How can a small protein grip an exposed β-strand, where backbone groups that need hydrogen-bond partners lie among both greasy and charged side chains? That is the problem posed by this site on BTB/POZ domain-containing adapter for CUL3-mediated RhoA degradation protein 3, from Panarthropoda.

Target sequence: MSGDQKTLIKGHSSQYVKLNVGGRLYYTTIGTLTKHNDTMLSAMFSGRMEVLTDSEGWILIDRCGKFFGTILNYLRDGSVPLPESHREIAELLAEAKYYCITELAMSCERALVAHQEPKPICRIPLITSQKEEQMLISSSSKPAVILVVQRQNNKYSYTNNSDDNLLKNIELFDKLSLRFNERILFIKDVIGPSEICCWSFYGHGKKVAEVCCTSIVYATDRKHTKVEFPEARIYEETLQVLLYENRNAPDQELLQATSSVRNPSGGGSSSGASGAGSSGMHQYTSDEEEERTGLARLRSNKRNNPT

The starting minibinder, 74 residues long: GELSLTIRILRDEDGNKYAVRFTVNGVSNSITWSEFERILKDPEIRLPLRVGDRTLILASERKLGVPTLVVTEQ

Here is the predicted structure of the unmutated complex.
């Protein structure tokens, strides 16, 4: 193409560039393209490598563009859902190899091997102790949701509604587990002696919320424990735990915006929500700066115009 | 539609586990607790369990030394 020229591209991480990948047009930032130093894209957009541009300023990449959006999302988020079909995974693998995105290529290779076996509906770790629970939570990069089914010592405090409540909690847990299994570590305690459900929510290895399916009902001169199913609260806490999806500390502005949900009004959260104290001010987060990503950037980038 | 799967451990009045119930879209089937334990202890076991018109394959794997129930549909 006689109108094309080789140039060196370098700029601020917030600067947008125009890419034409096999006829598909993409518009993204230099920061996204250079986020992982070991990639060919980092070389192309950090001034280390000449790239072809056309007369309109489009950077020309002679590759299939079908999965380049997936490549960009991988660079942004550090992970990405793979296509479902064997052929599409193989196509994505070819692109991941071309751009030298080693971890994505390894994920595709593992998926091609696993594609010969049926895809699991669910995976549920079955803990037998608090030590196993803490080991799973601390070793995982994912936030965690734990359902513990516990019976109080007083058997006569329960009504016939306890079995219905247990079923509702199990159904919700299994539904959320199917929906979020790639983003949240779901743990069910199968060993406990149980009829009351308690949900614990962990971000970065620390408990950030707890929802127990009981309430205290005050009659005239007595209090009673009532079994409840606060489904909306459980769902909200499940969504909120996604603020901890990466190893980065959550954005302090975002934590403050959700603090009223995490710390119920009327007295603070000294009960079971002591981990929610981390939702307050974390004065300094510079040691986690390089991994601070995702949710806050996604929210602030809502005004960026897509191409 | 959407797949609904529920897995419930059944206990007697003394709190002893006796079965595990699998419910798929409102239809249930169960295995004994001892058979469930065998699946968790041996990652080579593949147990078919018919639940209505569907067949589940029950297996296990170890994740950081913790047994993990793995359920697939045949």

All structures and outcomes here are computed, and none has been checked by experiment. At the start, the binder's sixth strand pairs with the target's backbone from Ile121 to Leu126, while its first strand runs past a target helix toward the loop at Val190. Every edit is in the binder, and each variant is built on and compared with the parent, the best design so far.

## Variant 1: Thr68Val/Glu73Ile

On the binder's sixth strand, Thr68 lies against target Arg123, Ile124 and Pro125, and Glu73 against target Ile121. Does binding drop when both become nonpolar?

No, predicted binding climbs, and this variant becomes the parent. Both new residues keep the old partners, and binder Val71 gains side-chain contact with target Ile121. Burying fewer polar groups along the paired strands may help, though neither edit is tested alone.

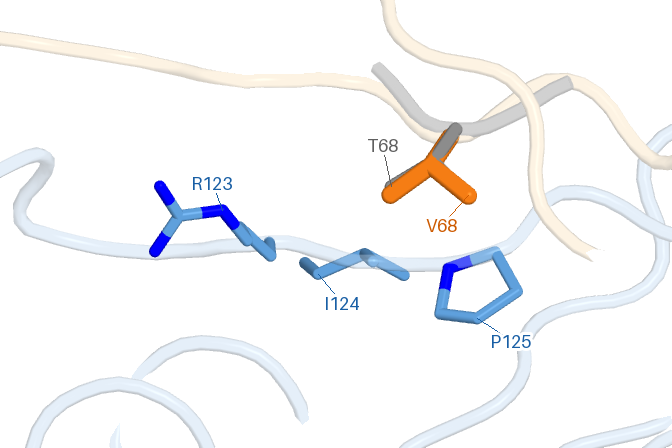
Thr68Val beside target Arg123, Ile124 and Pro125, with the old side chain gray, the new one orange and target residues blue. Throughout, dashed lines are the polar contacts of just the one model drawn; the text follows the consensus of the predictions, so the two can differ.

## Variant 2: Ile9Phe/Lys41Asp

Binder Ile9, on the first strand, touches target Val190, while Lys41, in the binder's helix, has no lasting partner. Should we worry about replacing them?

No, the pair is predicted to enhance binding, and both edits are carried forward. Phe9 keeps target Val190 and also reaches Leu126, and binder Arg11 now rests against target Gly192. Asp41 makes no steady contact, so the likelier explanation is that the larger ring bridges two hydrophobic residues.

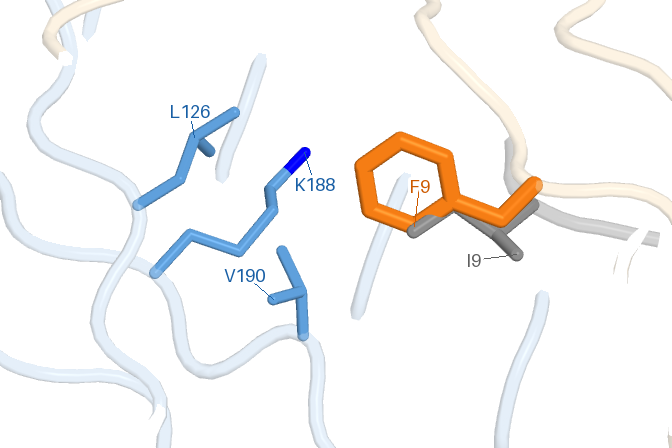
Ile9Phe with target Leu126, Lys188 and Val190.

## Variant 3: Leu5Asp/Lys17Phe

Binder Leu5, on the first strand, rests on target Leu178, and Lys17, in a binder loop, hydrogen-bonds to the backbone of target Val190. Do these edits loosen the binder's hold?

Yes, the predicted hold is greatly reduced, and the parent stays. The variant cannot be placed reliably on the target, so its contacts are unknown. A carboxylate would probably be costly to bury against leucine, although the loop edit could also contribute.

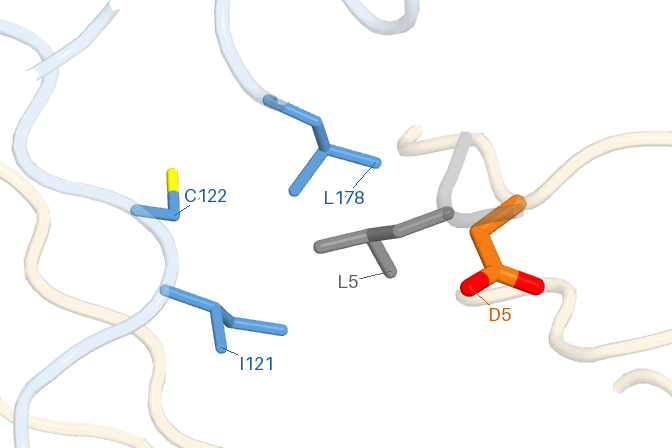
Leu5Asp, laid onto the parent's pose, with target Ile121, Cys122 and Leu178.

## Variant 4: Thr6Asn/Gly15Trp/Lys17Phe

Binder Thr6 grazes Ile170, Glu171 and Asp174 on a target helix. In the binder's loop, Gly15 just reaches target Pro193, and Lys17 bonds to the backbone of target Val190. Would this variant bind better or worse than the parent?

Neither: it is predicted to bind about as well, and is set aside. The pose shifts, with Trp15 on target Pro193, Phe17 on target Asn301 and Asn6 still only skimming the helix. Binder Arg11 no longer lies against target Gly192, so gains and losses may cancel. Since Lys17Phe is tolerated here, Leu5Asp looks the likelier cause of the previous loss.

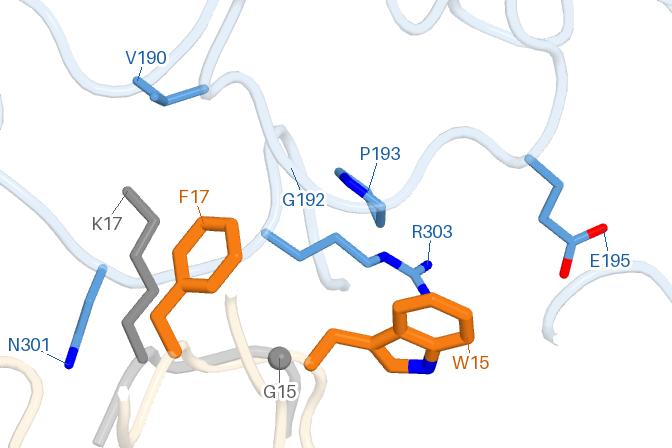
Lys17Phe and Gly15Trp near target Val190, Gly192, Pro193 and Asn301.

## Variant 5: Glu61Val/Ile73Thr

Binder Glu61, on the fifth strand, forms a salt bridge with target Arg123, and binder Ile73 touches target Ile121. Judge this pair of edits: does binding fall?

Yes, predicted binding falls sharply, and neither edit is kept. Thr73 still meets target Ile121, but Val61 hardly reaches Arg123. The lost salt bridge is the more likely cause, since a short, neutral side chain cannot balance arginine's charge.

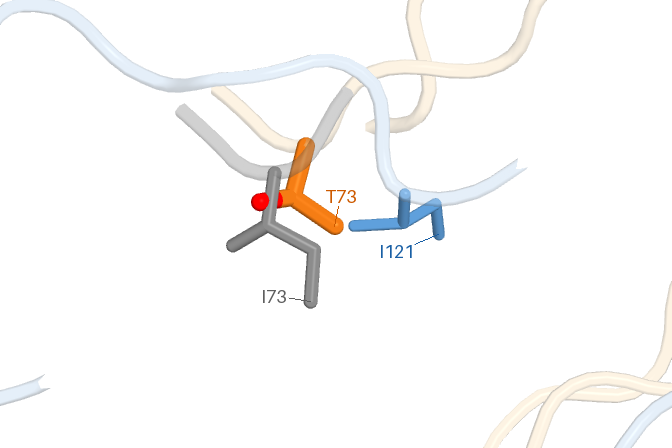
Ile73Thr beside target Ile121.

## Variant 6: Leu3Phe/Phe9Tyr/Val66Ser

Binder Leu3 touches target Ile121, Phe9 spans target Leu126 and Val190, and Val66 sits among target Ile127, Glu132 and Leu136. Is there reason to fear for binding?

Yes, it is predicted to worsen greatly, so the parent stands. No trustworthy pose emerges. Tyrosine and serine both bring hydroxyl groups to largely nonpolar contacts, and phenylalanine adds bulk at position 3. Any of these could be responsible.

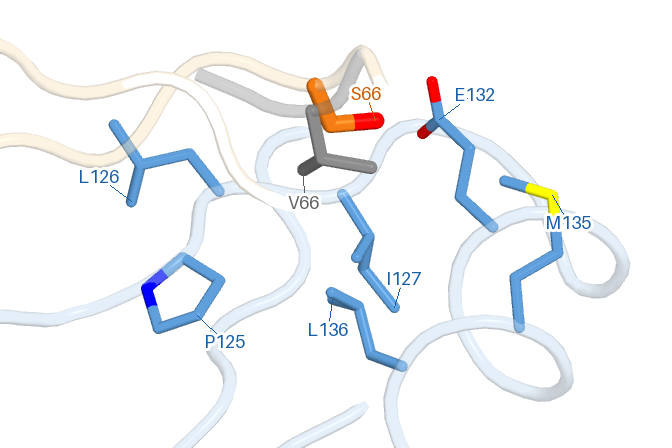
Val66Ser, laid onto the parent's pose, near target Ile127, Glu132, Met135 and Leu136.

## Variant 7: Leu5Ala/Lys63Arg/Pro67Asp

Binder Leu5 contacts target Leu178, Lys63 leans on target Leu136, and Pro67 shares a backbone hydrogen bond with target Leu126. Does changing all three reduce the hold?

Yes, the modelled hold is far weaker, and the edits are dropped. The placement is too uncertain to show contacts. Alanine may leave a gap where leucine sat, which would fit the result with Leu5Asp, but replacing proline could also unsettle the start of the strand pairing.

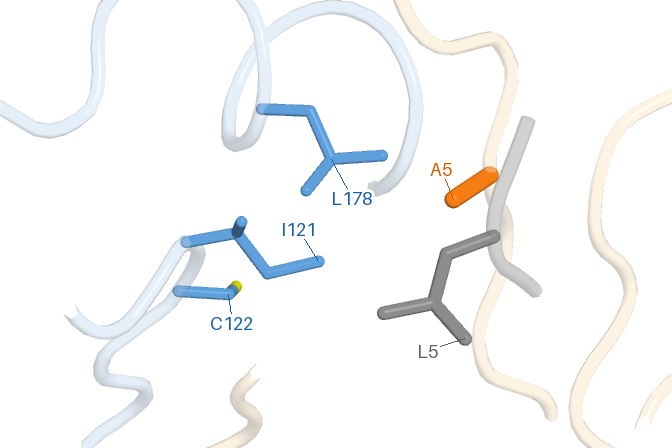
Leu5Ala with target Ile121, Cys122 and Leu178.

## Variant 8: Asn16Glu/Lys17Leu/Lys63Met

Binder Asn16 has no steady partner, Lys17 bonds to the backbone of target Val190, and Lys63, on the fifth strand, touches target Leu136. Is this variant better or worse than the parent?

Better, by prediction, and all three edits pass into the new parent. Met63 contacts target Pro125 and Leu185 as well as Leu136. Glu16 has no lasting contact, and Leu17 only brushes target Val190. Methionine is flexible like lysine but uncharged, so it plausibly suits this hydrophobic patch, though its share of the gain is not isolated.

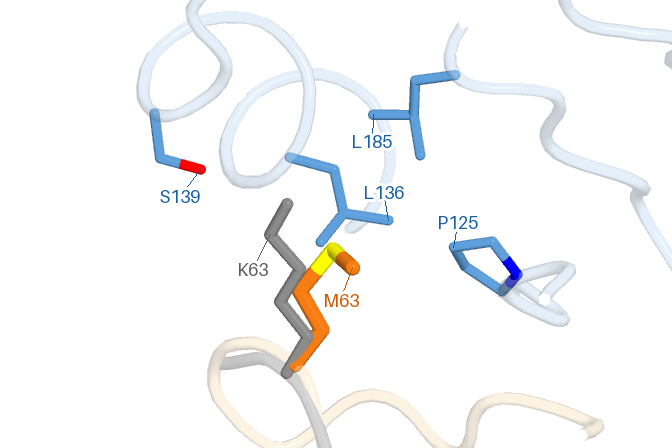
Lys63Met among target Pro125, Leu136, Ser139 and Leu185.

## Variant 9: Trp33Ile/Val70Leu

Trp33, in the binder's helix, makes no steady contact, while Val70, on its sixth strand, touches target Pro120 and Arg123. Does binding drop with these edits?

No, predicted binding holds steady, and the parent is retained. Leu70 keeps the same partners, and Ile33 grazes target Arg299. Binder Leu17 and Glu37 also meet the target's tail, the latter through a salt bridge to Arg299. These extra contacts bring no clear benefit, perhaps because the tail is flexible.

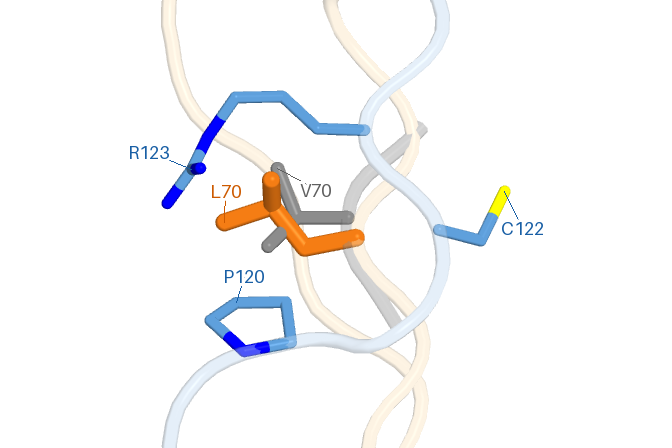
Val70Leu with target Pro120, Cys122 and Arg123.

## Variant 10: Glu61Asp/Val66Ile

Binder Glu61 pairs with target Arg123, and Val66 nestles against target Ile127, Glu132 and Leu136. Should shortening one and enlarging the other concern us?

No, the edits seem to leave predicted binding alone, and they are not adopted. Asp61 preserves the salt bridge, while Ile66 keeps target Glu132 and Leu136 but loses Ile127. Set beside Glu61Val, this suggests that charge matters more than length at position 61.

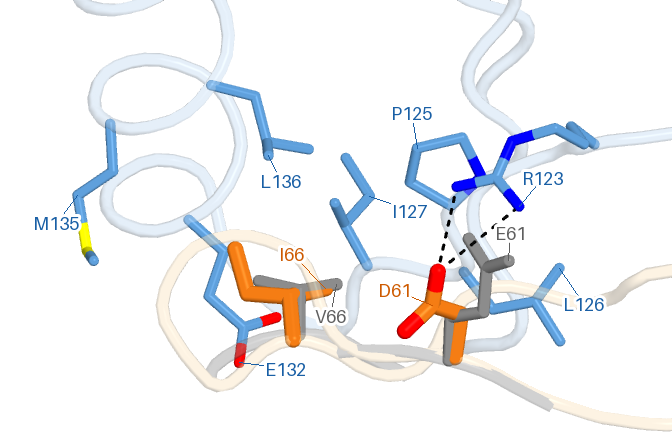
Val66Ile and Glu61Asp near target Arg123, Ile127, Glu132 and Leu136.

## Variant 11: Arg11Leu/Leu40Ile/Glu61Tyr

Binder Arg11 hydrogen-bonds to the backbone of target Val190 and Gly192, Leu40 touches target Leu126 from the helix, and Glu61 pairs with target Arg123. Is the grip any weaker after these edits?

Yes, the computed grip is much weaker, and the parent stays. Leu11 lies against target Gly192 and Pro193, and Tyr61 against Arg123, but the hydrogen bonds and salt bridge are gone. Ile40 scarcely reaches target Leu126, and binder Met63 loses target Pro125 and Leu185. Simple packing seems a poor substitute for the polar links, though the blame cannot be divided.

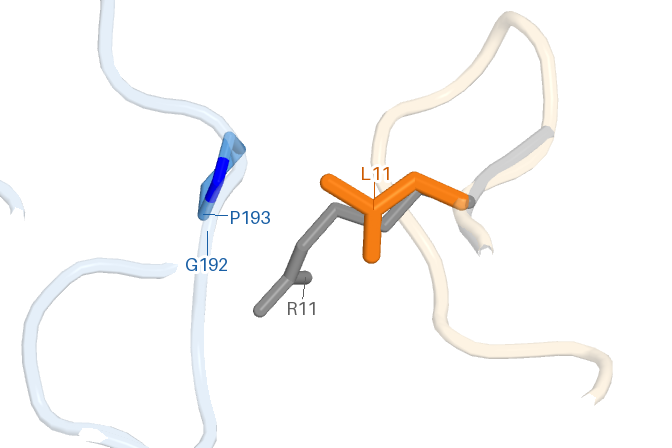
Arg11Leu with target Gly192 and Pro193, the parent laid onto the variant's pose.

## Variant 12: Val66Phe/Val68Glu

On the binder's sixth strand, Val66 contacts target Ile127, Glu132 and Leu136, and Val68 contacts target Arg123, Ile124 and Pro125. Would a ring and an acid here bind better or worse?

Far worse in the prediction, so both are discarded. Glu68 keeps its neighbours and adds a salt bridge to target Arg123, but Phe66 retains only Glu132. Binder Leu69 gains contact with target Ile124, while Arg11 loses its hydrogen bonds and Leu64 loses target Met135. The ring may be too bulky, or the acid too costly to bury.

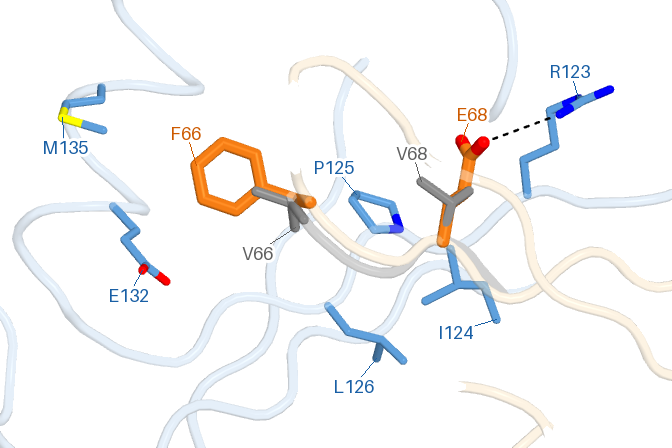
Val66Phe and Val68Glu near target Arg123, Ile124, Pro125 and Glu132, the parent laid onto the variant's pose.

## Variant 13: Met63Glu/Leu64Gly

Binder Met63 touches target Pro125, Leu136 and Leu185, and Leu64, in the following loop, covers target Met135 and Leu136. Does binding decline when they are replaced?

Yes, predicted binding declines steeply, and the parent is unchanged. The pose shifts: Glu63 forms a salt bridge with target Arg123 and keeps only Leu136 of its old partners, while Gly64 makes slight contact with Met135. Binder Arg11 loses its bond to target Val190, and Val66 loses target Ile127. The new charge pair apparently cannot repay the lost hydrophobic cover.

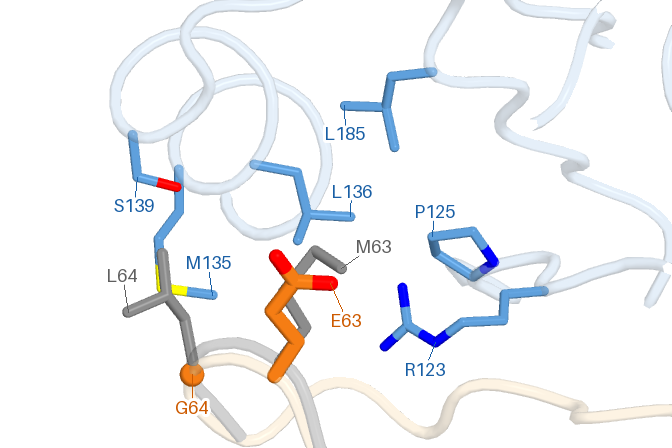
Met63Glu and Leu64Gly near target Arg123, Pro125, Met135, Leu136 and Leu185.

## Variant 14: Glu2Gln/Ile73Leu

Near the binder's two ends, Glu2 has no lasting partner and Ile73 rests on target Ile121. Might these edits spoil binding?

No, binding is expected to stay about the same, and the parent is kept. Gln2 remains unengaged, and Leu73 still meets target Ile121. That contact seems indifferent to where the side chain branches.

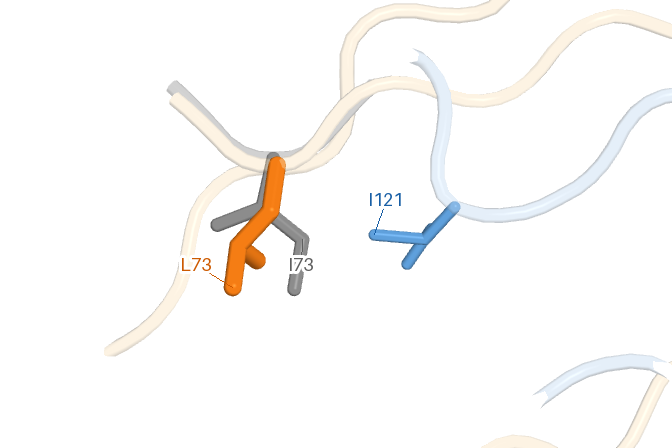
Ile73Leu beside target Ile121.

## Variant 15: Arg11Lys/Ile73Glu

Binder Arg11 bonds to the backbone of target Val190 and Gly192, and Ile73 touches target Ile121. Do these replacements lessen the hold?

No, the predicted hold is essentially unaffected, and the edits are not taken up. Lys11 keeps the bond to target Gly192, and Glu73 still lies against Ile121. Binder Phe9, Trp33 and Leu69 gain contacts with target Lys188, Val190 and Leu126 respectively, while Val66 loses target Ile127. Lysine appears to be an adequate hydrogen-bond donor. The tolerated return of Glu73 hints that Thr68Val mattered more in the first variant.

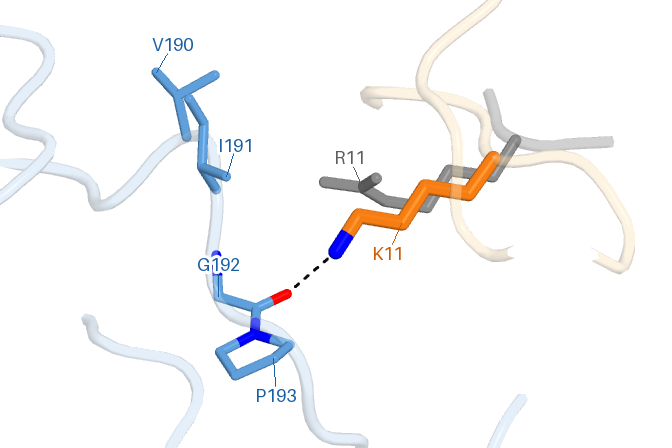
Arg11Lys with target Val190, Ile191, Gly192 and Pro193.

## What this target wants

The best design is variant 8, which carries Ile9Phe/Asn16Glu/Lys17Leu/Lys41Asp/Lys63Met/Thr68Val/Glu73Ile. It is predicted to bind far better than the start, and its interface is modelled with confidence.

Final sequence: GELSLTIRFLRDEDGELYAVRFTVNGVSNSITWSEFERILDDPEIRLPLRVGDRTLILASERMLGVPVLVVTIQ

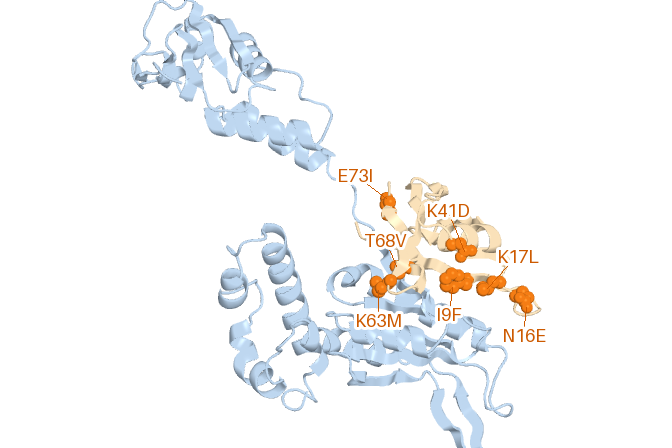
The final complex, with the target pale blue, the binder pale orange and side chains that differ from the start as orange spheres.

The predictions favor a binder whose residues 67, 69 and 71 pair with the target's exposed strand, flanked by well-fitted hydrophobic side chains. These include phenylalanine at 9 between target Leu126 and Val190, methionine at 63 against target Pro125, Leu136 and Leu185, leucines at 5 and 64, and compact branched residues at 66 and 68.

They also favor two polar anchors on the binder: glutamate or aspartate at 61 for target Arg123, and arginine or lysine at 11 for the backbone around target Gly192. Binder position 73 is permissive, and 70 accepts valine or leucine.

Because the edits came in groups, each preference is an inference. With that caution, the predictions argue against removing the anchors, putting small or polar residues at binder positions 5, 64 or 66, or crowding 66 with a ring. They also discourage acids at 63 and 68, even though each can form a salt bridge.